Side-chain replacements in an antibody Fv directed at POP5

The target is the ribonuclease P/MRP protein subunit POP5 from Chlorophyta.

Target sequence: MVRFKNRFLLFELIWKDGRIDETLTEANIQAVLRDSLALNFGDYGLGVCLASQQVKYYNPLTNLCIVRCGRDQYKEVLASMTTITTFRYRTVMMHLLHNGGTLASCQRAAIEHNRAILQNMRLTQSQQKLASEAEERFQAMEI

Starting antibody, heavy and light variable domains: VH: QVQLQQWGAGLLKPSETLSLTCGVYGESVRGGIWSWVRQPPGKRLEWIGEIYRAAMKIYHPSLKSRVTISLDMSKNQFSLNLTSVTAADTAVYFCARGRNDEGGGWSPWGQGTLVTVSS VL: DIQMTQSPSFVSASVGDRVTITCRASQGVDEYLAWYQQKPGKAPKLVIYAADKLQSGVPSRFSGSGSGTEFTLTISSLQPEDFATYYCQHLYGYSSFGQGTKLEIK

Folding the sequences together gives this model.
């Protein structure tokens, strides 16, 4: 099978209200991104992106999000992600932290940002467990 | 101007499924926040749930096991199904459009549909 | 669940009076609070959103204030058409409504 050329985008979701919603999932982010792609680029543009576009990681505690997309469609995915400025009734900014061609470089960037974010947080016991598992998830992530 | 009009059967027997539809006029149902609310006679409004951007469904936990909210993009409509109804589900049911602004609020609302579950 | 409690439950007032209705949340809801007017047999109408922002087409005699857990709706000079039941709503997670305040004009 011919491997697709991929791009990996690391975002931080920055919420205006600063609150953590622990119920927000990768599937929720994926669904909203796909809707944004269809709105910005039509059903054809969405269809072209679908072959390789996937949200690979989202942690609501750190708000770090990794998005895989095709190399030829990364500008469309980036534009569609960054034009999400509301999420239900909340204001959000999708801030790009890393744009690279390999999963490995994105994983390194994600680990560095994850560690920096957690250094400045006061965590509950359940949040500490979730945070300590995040680095293992980054390292186990597959293309 | 966006307008909502709703329809569906208003008289049910216990154990039947409530099915209501809300037509959206003047705006695409895609990308929006589309909610269902009910008001039992003489009581406060109760939020049932919503669908966000044609994808994300959020239901009140007390109703989650019986509720489905769906979109029909081709007809520009969204719908409510509530299974296994009882007399406690008797209410006026409203559809509503959520503002996509911070802080929300719902405007406009559908005209309301009285649903009566006979004992 | 966040409980919303309105006070008073009933207000009797005259045209021209200043009326204030209070809504309290059991937990903080930031600015995610709306006020609705509902007349008998009709759907609610949005009056205030985001705690203090006036909905388009609503008279300027209506105002909202508050944040966190305590919010007010004020009608500065009551008019005959303001007879209705008023509801607050939070939009913080799973939404819920207050029990309502019925405003009767003498």
């Amino acid at each position: 099978m011919v491997r697709f050329k991929n791009r990996f985008l690391l975002f931080e979701l920055i919420w205006k209200d600063g609150r953590i919603d622990e119920t927000l999932t990768e599937a929720n982010i994926q669904a909203v991104l796909r809707d944004s792609l269809a709105l910005n680029f039509g059903d054809y543009g969405l269809g072209v992106c679908l072959a390789s576009q996937q949200v690979k990681y989202y942690n609501p505690l750190t708000n770090l999000c990794i998005v895989r997309c095709g190399r030829d469609q990364y500008k469309e995915v980036l534009a569609s992600m960054t034009t999400i400025t509301t999420f239900r009734y909340r204001t959000v900014m999708m801030h790009l932290l890393h744009n690279g061609g390999t999963l490995a470089s994105c994983q390194r960037a994600a680990i560095e940002h994850n560690r920096a974010i957690l250094q400045n947080m006061r965590l509950t016991q359940s949040q500490q467990k979730l945070a300590s598992e995040a680095e293992e998830r980054f390292q186990a992530m597959e293309i | 101007q966006v307008q909502l009009q709703q329809w569906g059967a208003g008289l049910l027997k216990p154990s039947e499924t409530l099915s209501l539809t809300c037509g959206v006029y003047g705006e695409s149902v895609r990308g929006g926040i589309w909610s269902w609310v009910r008001q039992p006679p003489g009581k406060r409004l109760e939020w049932i749930g919503e669908i966000y951007r044609a994808a994300m469904k959020i239901y009140h936990p007390s109703l989650k096991s019986r509720v489905t909210i769906s979109l029909d993009m081709s007809k520009n409509q969204f719908s409510l199904n509530l299974t296994s109804v009882t007399a406690a589900d008797t209410a006026v049911y409203f559809c509503a459009r959520g503002r996509n602004d911070e802080g929300g609020g719902w405007s406009p609302w559908g005209q309301g549909t009285l649903v009566t579950v006979s004992s | 669940d966040i409980q919303m409690t309105q006070s008073p439950s009933f207000v009797s007032a005259s045209v021209g009076d200043r009326v204030t209705i209070t809504c309290r949340a059991s937990q903080g809801v930031d600015e995610y609070l709306a006020w609705y007017q509902q007349k008998p047999g009709k759907a609610p109408k949005l009056v205030i959103y985001a705690a203090d922002k006036l909905q388009s087409g609503v008279p300027s005699r209506f105002s909202g204030s508050g944040s966190g857990t305590e919010f007010t709706l004020t009608i500065s000079s009551l008019q005959p058409e303001d007879f209705a039941t008023y509801y607050c709503q939070h939009l913080y997670g799973y939404s819920s409504f207050g029990q309502g305040t019925k405003l009767e004009i003498k």

Structures and binding changes alike were predicted by computer, and none was confirmed by measurement. Residues are numbered sequentially along each chain.

1. The first variant combined heavy E50->K, heavy I58->N and light Y32->F. In CDR-H2, heavy E50 formed a salt bridge with target R88 and a hydrogen bond with target Y89, while heavy I58 packed against R88. In CDR-L1, light Y32 hydrogen-bonded to target D17 and packed against D17, Y89 and R90. Following these replacements, the complex was predicted to show severely impaired binding, and the starting design remained the running best. The modelled complex was too uncertain for its new contacts to be read. Lysine at heavy 50 would have set a positive charge against the positive R88, a likely contributor, although the three replacements were not separated.

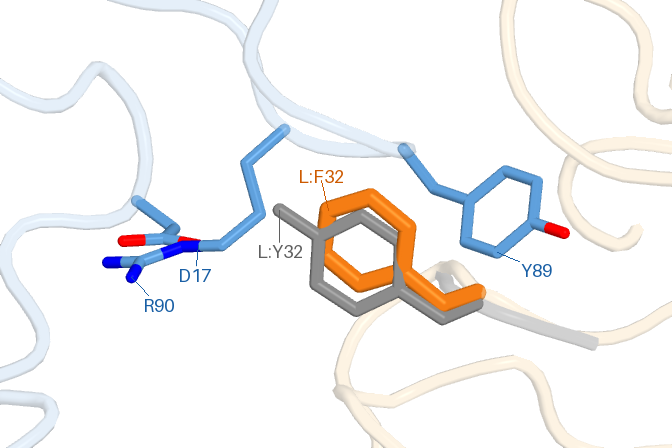
Light Y32->F near target D17, Y89 and R90, with the variant laid onto the earlier pose; the old side chain is gray, the new one orange and the target blue. In every panel, a dashed line is a polar contact in that particular model; the text follows the consensus of the predictions, so the two can differ.

2. The second variant carried a single replacement, heavy D101->I, in CDR-H3. The aspartate made only slight contact with target Y89. Introducing isoleucine was predicted to increase the antibody's affinity for the target, so I101 was carried forward in the new running best. The isoleucine itself touched target T86 and Y89 only lightly. Nearby, the backbone of heavy N100 gained a hydrogen bond to T86, and heavy M56 now packed against target R88. Exchanging a charged side chain for a hydrophobic one may have suited this spot, but the direct contacts do not fully explain the gain.

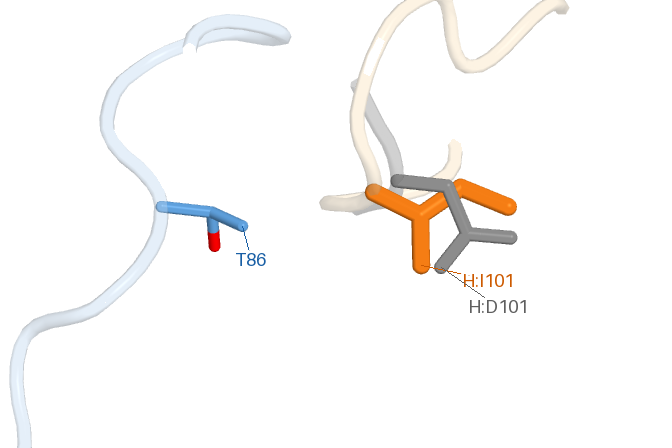
Heavy D101->I beside target T86.

3. Heavy N100->E and heavy E102->Y were then made together in CDR-H3. Heavy N100 hydrogen-bonded to target T86 through both its backbone and its side chain. Heavy E102 formed a salt bridge with target K16, packed against it, and hydrogen-bonded to target T91. Bottom line on the pair: predicted binding was about the same, and the running best stood. E100 kept a side-chain hydrogen bond to T86 and packed against T86 and R88, while Y102 still packed against K16 but lost the salt bridge. The new negative charge near R88 may have offset the one lost beside K16.

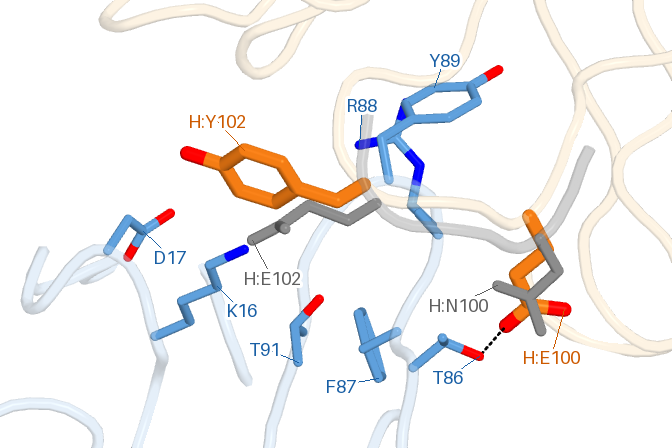
Heavy N100->E and heavy E102->Y among target K16, D17, T86, F87, R88, Y89 and T91.

4. The next variant joined heavy G31->F, heavy N100->T and light G93->N. Heavy G31, in CDR-H1, lay lightly against target D35. Heavy N100 made its two kinds of hydrogen bond to target T86, and light G93, in CDR-L3, made a backbone hydrogen bond to target R88. The predicted effect of the three on binding was plainly negative, and none was kept. F31 packed against target L39 and N93 preserved the backbone hydrogen bond, but T100 touched T86 and R88 only slightly. The lost hydrogen bonds at heavy 100 may have contributed, though the variant does not isolate them.

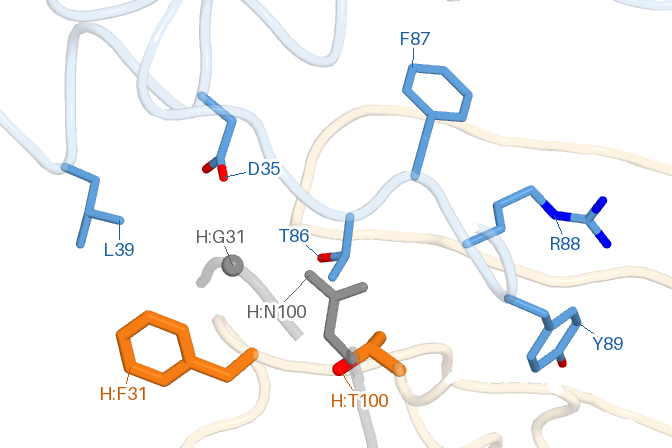
Heavy G31->F and heavy N100->T near target D35, L39, T86, F87, R88 and Y89.

5. Heavy A54->V and light Y32->W came next. Heavy A54, in CDR-H2, grazed target D35. Light Y32 hydrogen-bonded to target D17 and packed against D17 and R90. Following this pair of replacements, the complex was predicted to show much poorer binding, and the running best was unchanged. V54 still only grazed D35. W32 packed against D17 and R90, without the hydrogen bond. Tryptophan's greater bulk may have fitted poorly at light 32, but the valine cannot be excluded as a cause.

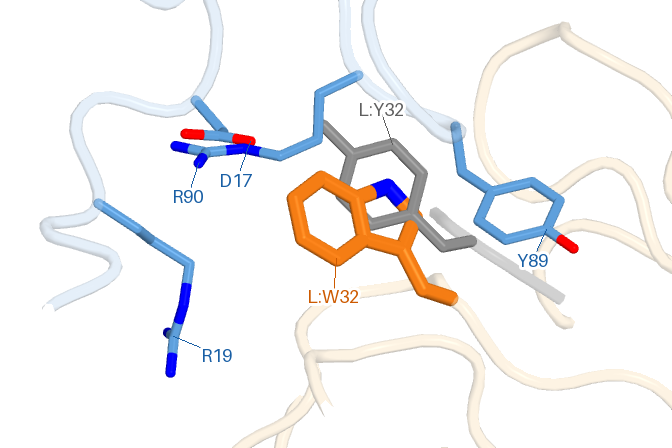
Light Y32->W near target D17, R19, Y89 and R90.

6. Three phenylalanines were introduced together: heavy A55->F, heavy I101->F and heavy E102->F. Heavy A55, in CDR-H2, packed against target A31. Heavy I101 lightly touched target T86 and Y89, and heavy E102 held its salt bridge with target K16 and its hydrogen bond to target T91. Introducing the trio was predicted to decrease affinity for the target sharply, so the running best stayed in place. No dependable set of new contacts emerged. Crowding is one plausible reason, since phenylalanine is far larger than the alanine at heavy 55, but the three effects remain entangled.

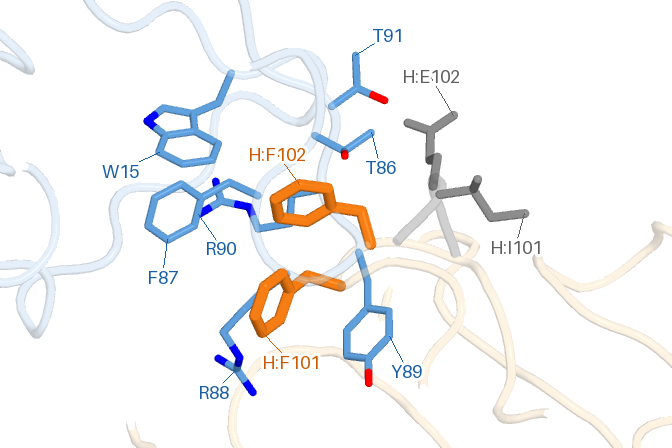
Heavy I101->F and heavy E102->F near target W15, T86, F87, R88, Y89, R90 and T91, with the variant laid onto the earlier pose.

7. Heavy E102->D was tested alone. The glutamate packed against target K16, formed a salt bridge with it, and hydrogen-bonded to target T91. Bottom line on this replacement: binding was predicted to be essentially unaffected, and the running best kept its glutamate. D102 retained the salt bridge with K16 and packed against T91. Both side chains are acidic, so the shorter one could probably still serve the positive lysine.

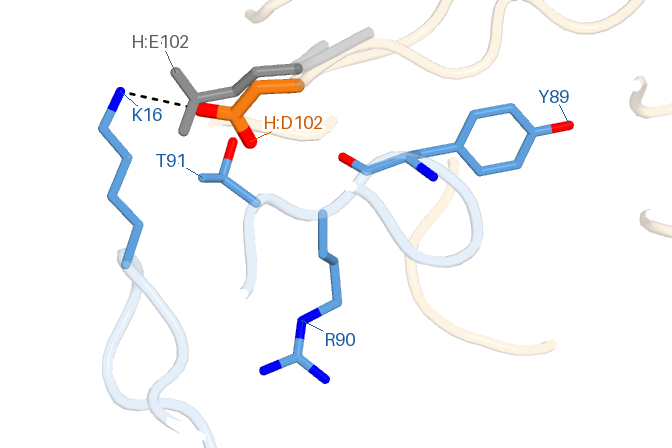
Heavy E102->D near target K16, Y89, R90 and T91.

8. Heavy E50->W was paired with heavy G103->Y. Heavy E50 formed a salt bridge with target R88 and a hydrogen bond with target Y89. Heavy G103, in CDR-H3, made a backbone-to-backbone hydrogen bond with Y89. The predicted effect of the pair on binding was strongly negative, and the running best stood. The new contacts could not be placed with confidence. Tryptophan has no negative charge to offer R88, which probably mattered, but the added bulk at heavy 103 may have done as much.

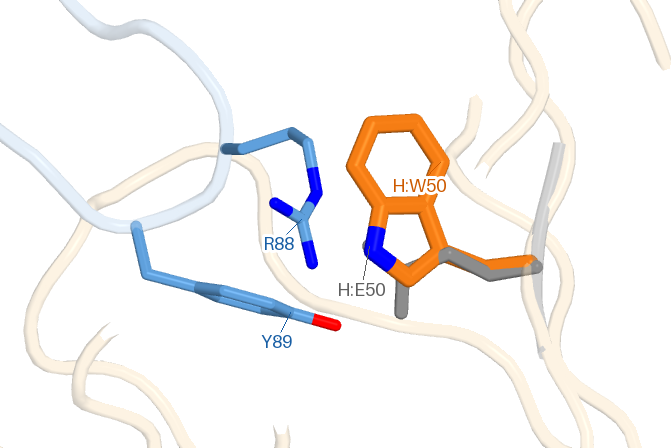
Heavy E50->W near target R88 and Y89, with the variant laid onto the earlier pose.

9. Heavy G98->Y was a single replacement at the start of CDR-H3, where the glycine just touched target Y89. Following it, the complex was predicted to show severely impaired binding, and glycine was retained in the running best. The modelled interface was too unsettled to interpret. Because nothing else had changed, the loss belongs to this position. The likeliest reason is size, since a large aromatic ring replaced a residue with no side chain.

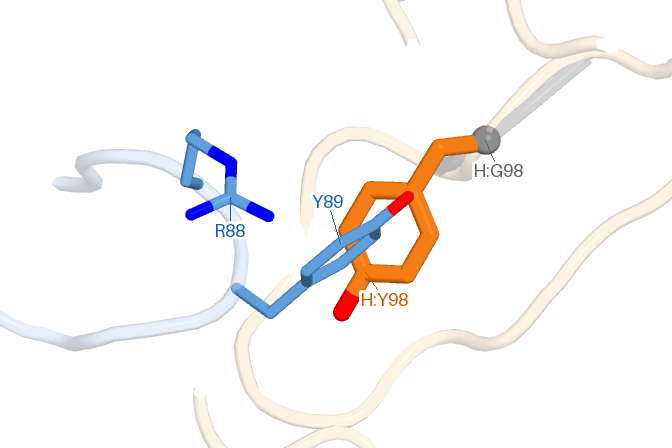
Heavy G98->Y near target R88 and Y89, with the variant laid onto the earlier pose.

10. Heavy R99->N altered the neighboring residue in CDR-H3. The arginine made only marginal contact with target Y89. Introducing asparagine was predicted to leave affinity for the target about the same, and the running best was not changed. N99 touched Y89 just as lightly. A side chain that contributes so little contact can plausibly be exchanged at little cost, even when a positive charge is lost.

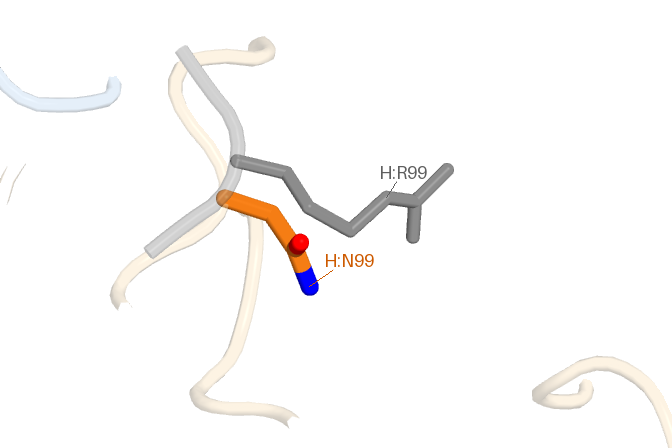
Heavy R99->N, with no target residue close enough to be drawn.

11. Heavy S35->F and heavy I101->Y were combined. Heavy S35, in CDR-H1, barely reached target Y89, and heavy I101 lightly touched target T86 and Y89. Bottom line on the pair: much poorer binding was predicted, and both original residues stayed in the running best. The new contacts could not be read reliably. Each replacement put a bulky ring where a smaller side chain had been, so crowding is a reasonable inference, but the pair does not show which ring was responsible.

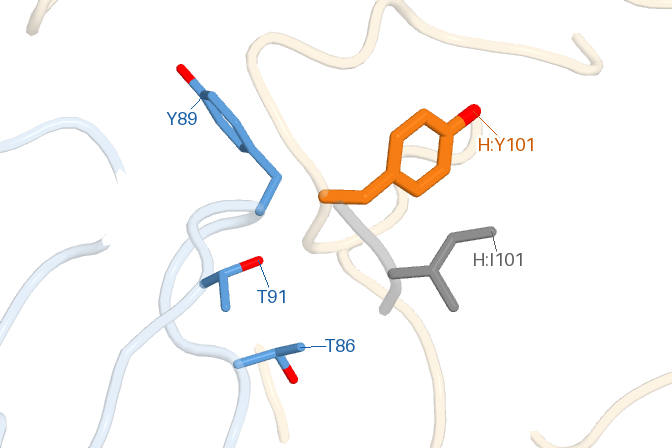
Heavy I101->Y near target T86, Y89 and T91.

12. This variant brought together heavy E102->D, heavy W106->F and light Y92->L. Heavy E102 contacted target K16 and T91 as before. Heavy W106, in CDR-H3, hydrogen-bonded to target Y89, and light Y92, in CDR-L3, packed against target R19. The predicted effect of the three on binding was positive, and all were carried into a new running best. D102 hydrogen-bonded to T91, F106 lightly touched Y89, and L92 still packed against R19. Since E102->D alone had been neutral, the gain probably needed one or both of the other replacements; the contacts do not show which.

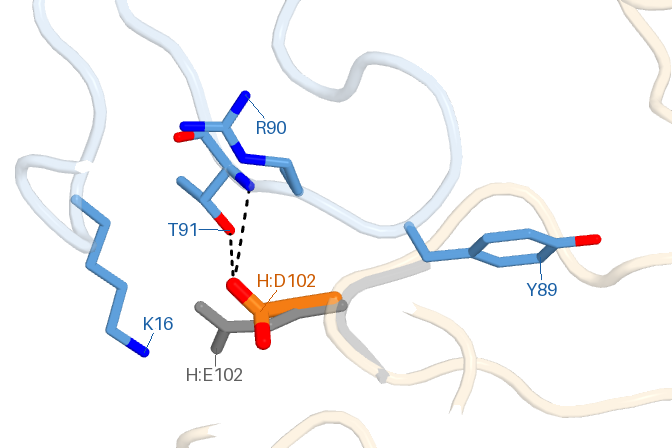
Heavy E102->D near target K16, Y89, R90 and T91.

13. Light S95->L was made alone in CDR-L3, where the serine had no steady contact with the target. Following this replacement, the complex was predicted to show essentially unchanged binding, and the serine stayed in the running best. L95 packed against target Y89. The added hydrophobic contact evidently brought no clear net benefit, and the model does not show what offset it.

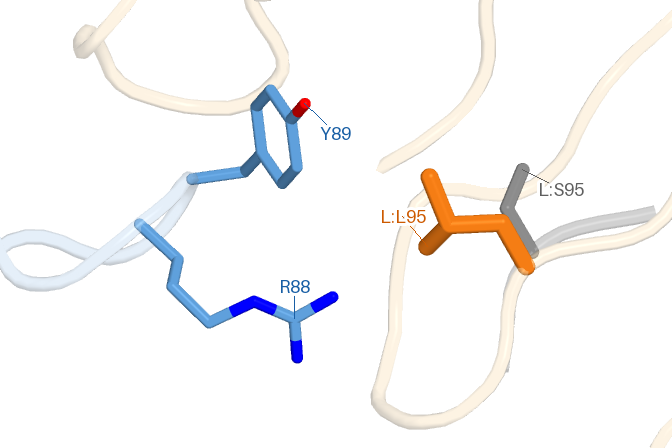
Light S95->L near target R88 and Y89.

14. Heavy I33->L exchanged two hydrophobic side chains of similar size in CDR-H1. The isoleucine packed against target Y89. Introducing leucine was predicted to leave affinity about the same, so isoleucine was retained. L33 packed against both R88 and Y89, but heavy E50 lost its hydrogen bond to Y89. The similar size and character of the two residues probably account for the small effect.

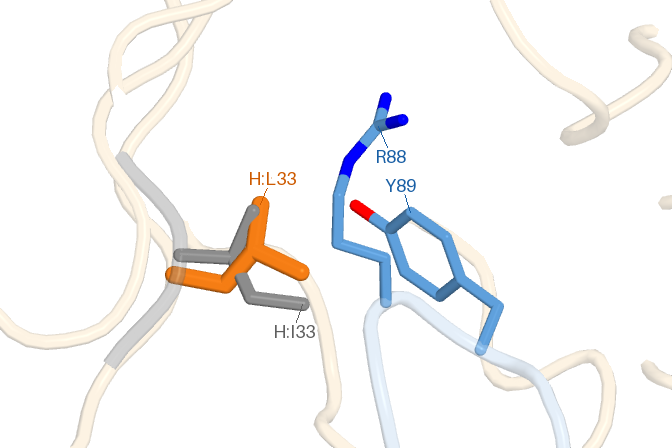
Heavy I33->L near target R88 and Y89.

15. Light D30->G and light Y32->N were introduced together in CDR-L1. Light D30 formed a salt bridge with target R19 but also lay near the like-charged target D17. Light Y32 hydrogen-bonded to D17 and packed against D17 and R90. Bottom line on the pair: improved binding was predicted, and both were carried forward in a new running best. G30 barely touched R19, and N32 made only light contact with D17, Y89 and R90. Relief of the repulsion between D30 and D17 may have outweighed the lost contacts, but the two replacements were not tested apart.

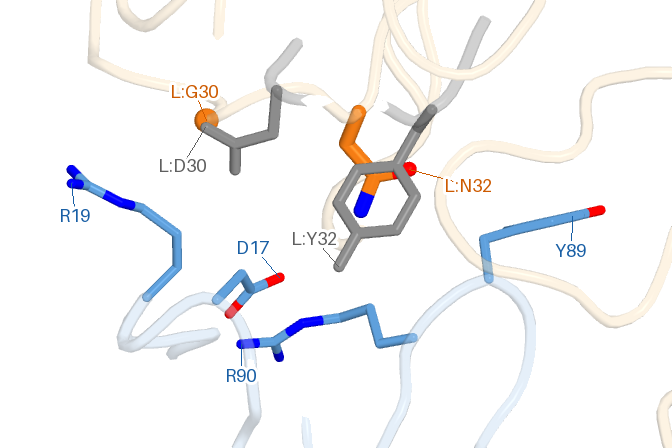
Light D30->G and light Y32->N near target D17, R19, Y89 and R90.

16. Heavy I33->V was joined with heavy D102->N. Heavy I33 packed against target R88 and Y89. Heavy D102 formed a salt bridge with target K16, packed against target R90, and hydrogen-bonded to target T91. The predicted effect of the pair on binding was strongly negative, and the running best stood. V33 only brushed Y89, while N102 kept a hydrogen bond to the backbone of T91 but lost the salt bridge. The smaller valine and the uncharged asparagine each gave up contacts, so either or both may have been to blame.

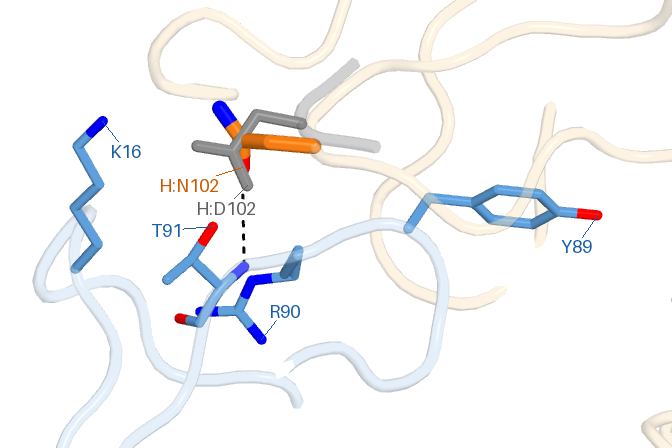
Heavy D102->N near target K16, Y89, R90 and T91.

17. Heavy A55->S was combined with light Y94->K. Heavy A55 packed against target A31, and light Y94, in CDR-L3, packed against target T23. Following these replacements, the complex was predicted to show about the same binding, and neither was adopted. S55 still packed against A31 and added a side-chain hydrogen bond to its backbone; K94 still packed against T23. Serine is only slightly larger than alanine, which may explain why it was accommodated.

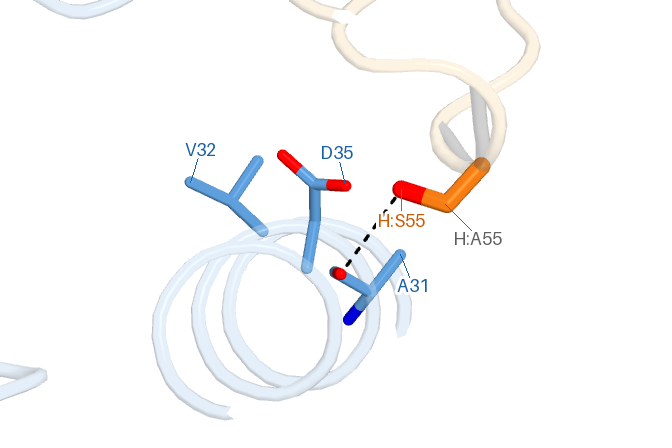
Heavy A55->S near target A31, V32 and D35.

The overall best was the variant from paragraph 15, predicted to bind far better than the starting design. It carried heavy D101->I, E102->D and W106->F, with light D30->G, Y32->N and Y92->L.

Final sequence: VH: QVQLQQWGAGLLKPSETLSLTCGVYGESVRGGIWSWVRQPPGKRLEWIGEIYRAAMKIYHPSLKSRVTISLDMSKNQFSLNLTSVTAADTAVYFCARGRNIDGGGFSPWGQGTLVTVSS VL: DIQMTQSPSFVSASVGDRVTITCRASQGVGENLAWYQQKPGKAPKLVIYAADKLQSGVPSRFSGSGSGTEFTLTISSLQPEDFATYYCQHLLGYSSFGQGTKLEIK

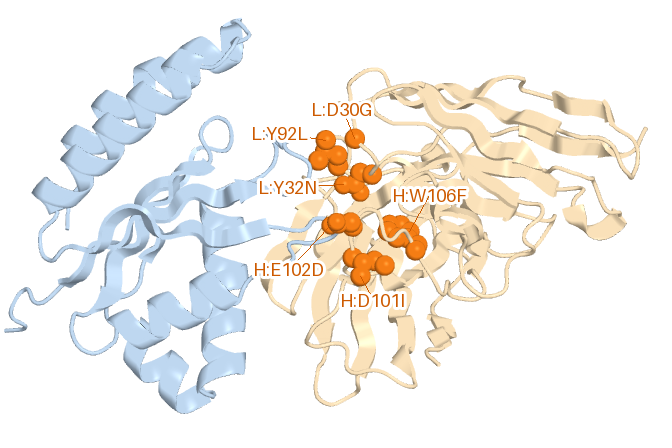
The whole final complex, with the target pale blue, the binder pale orange and the side chains that differ from the start shown as orange spheres.

What the predictions favor is a binder whose charges answer those of the target. Heavy R30 and R53 pair with target D35, and heavy E50 pairs with target R88; both replacements of E50 accompanied large losses, though never alone. At heavy 102, aspartate and glutamate both serve target K16. Tyrosine was tolerated there alongside N100->E, while phenylalanine and asparagine appeared only in variants that fared far worse.

Around target R88 and Y89, the predictions favor isoleucine or leucine at heavy 33, with heavy Y52 and M56, never varied, adding further packing. Heavy 100 is best filled by a side chain that can hydrogen-bond to target T86, as asparagine and glutamate did. Isoleucine suits heavy 101, where larger aromatic residues appeared only in losing combinations.

Bulk is the main thing to avoid. Heavy 98 should stay glycine, the one large loss traced to a single replacement. Heavy 55 should stay small, and caution is sensible at heavy 31, 35 and 103, where larger residues came only in variants that lost ground. On the light chain, the predictions favor glycine at 30 and asparagine at 32 as a pair, away from a negative charge near target D17 and from a large ring at 32. Heavy 99 and light 95 appear more permissive. Whether the final antibody binds POP5 at all remains a question for experiment.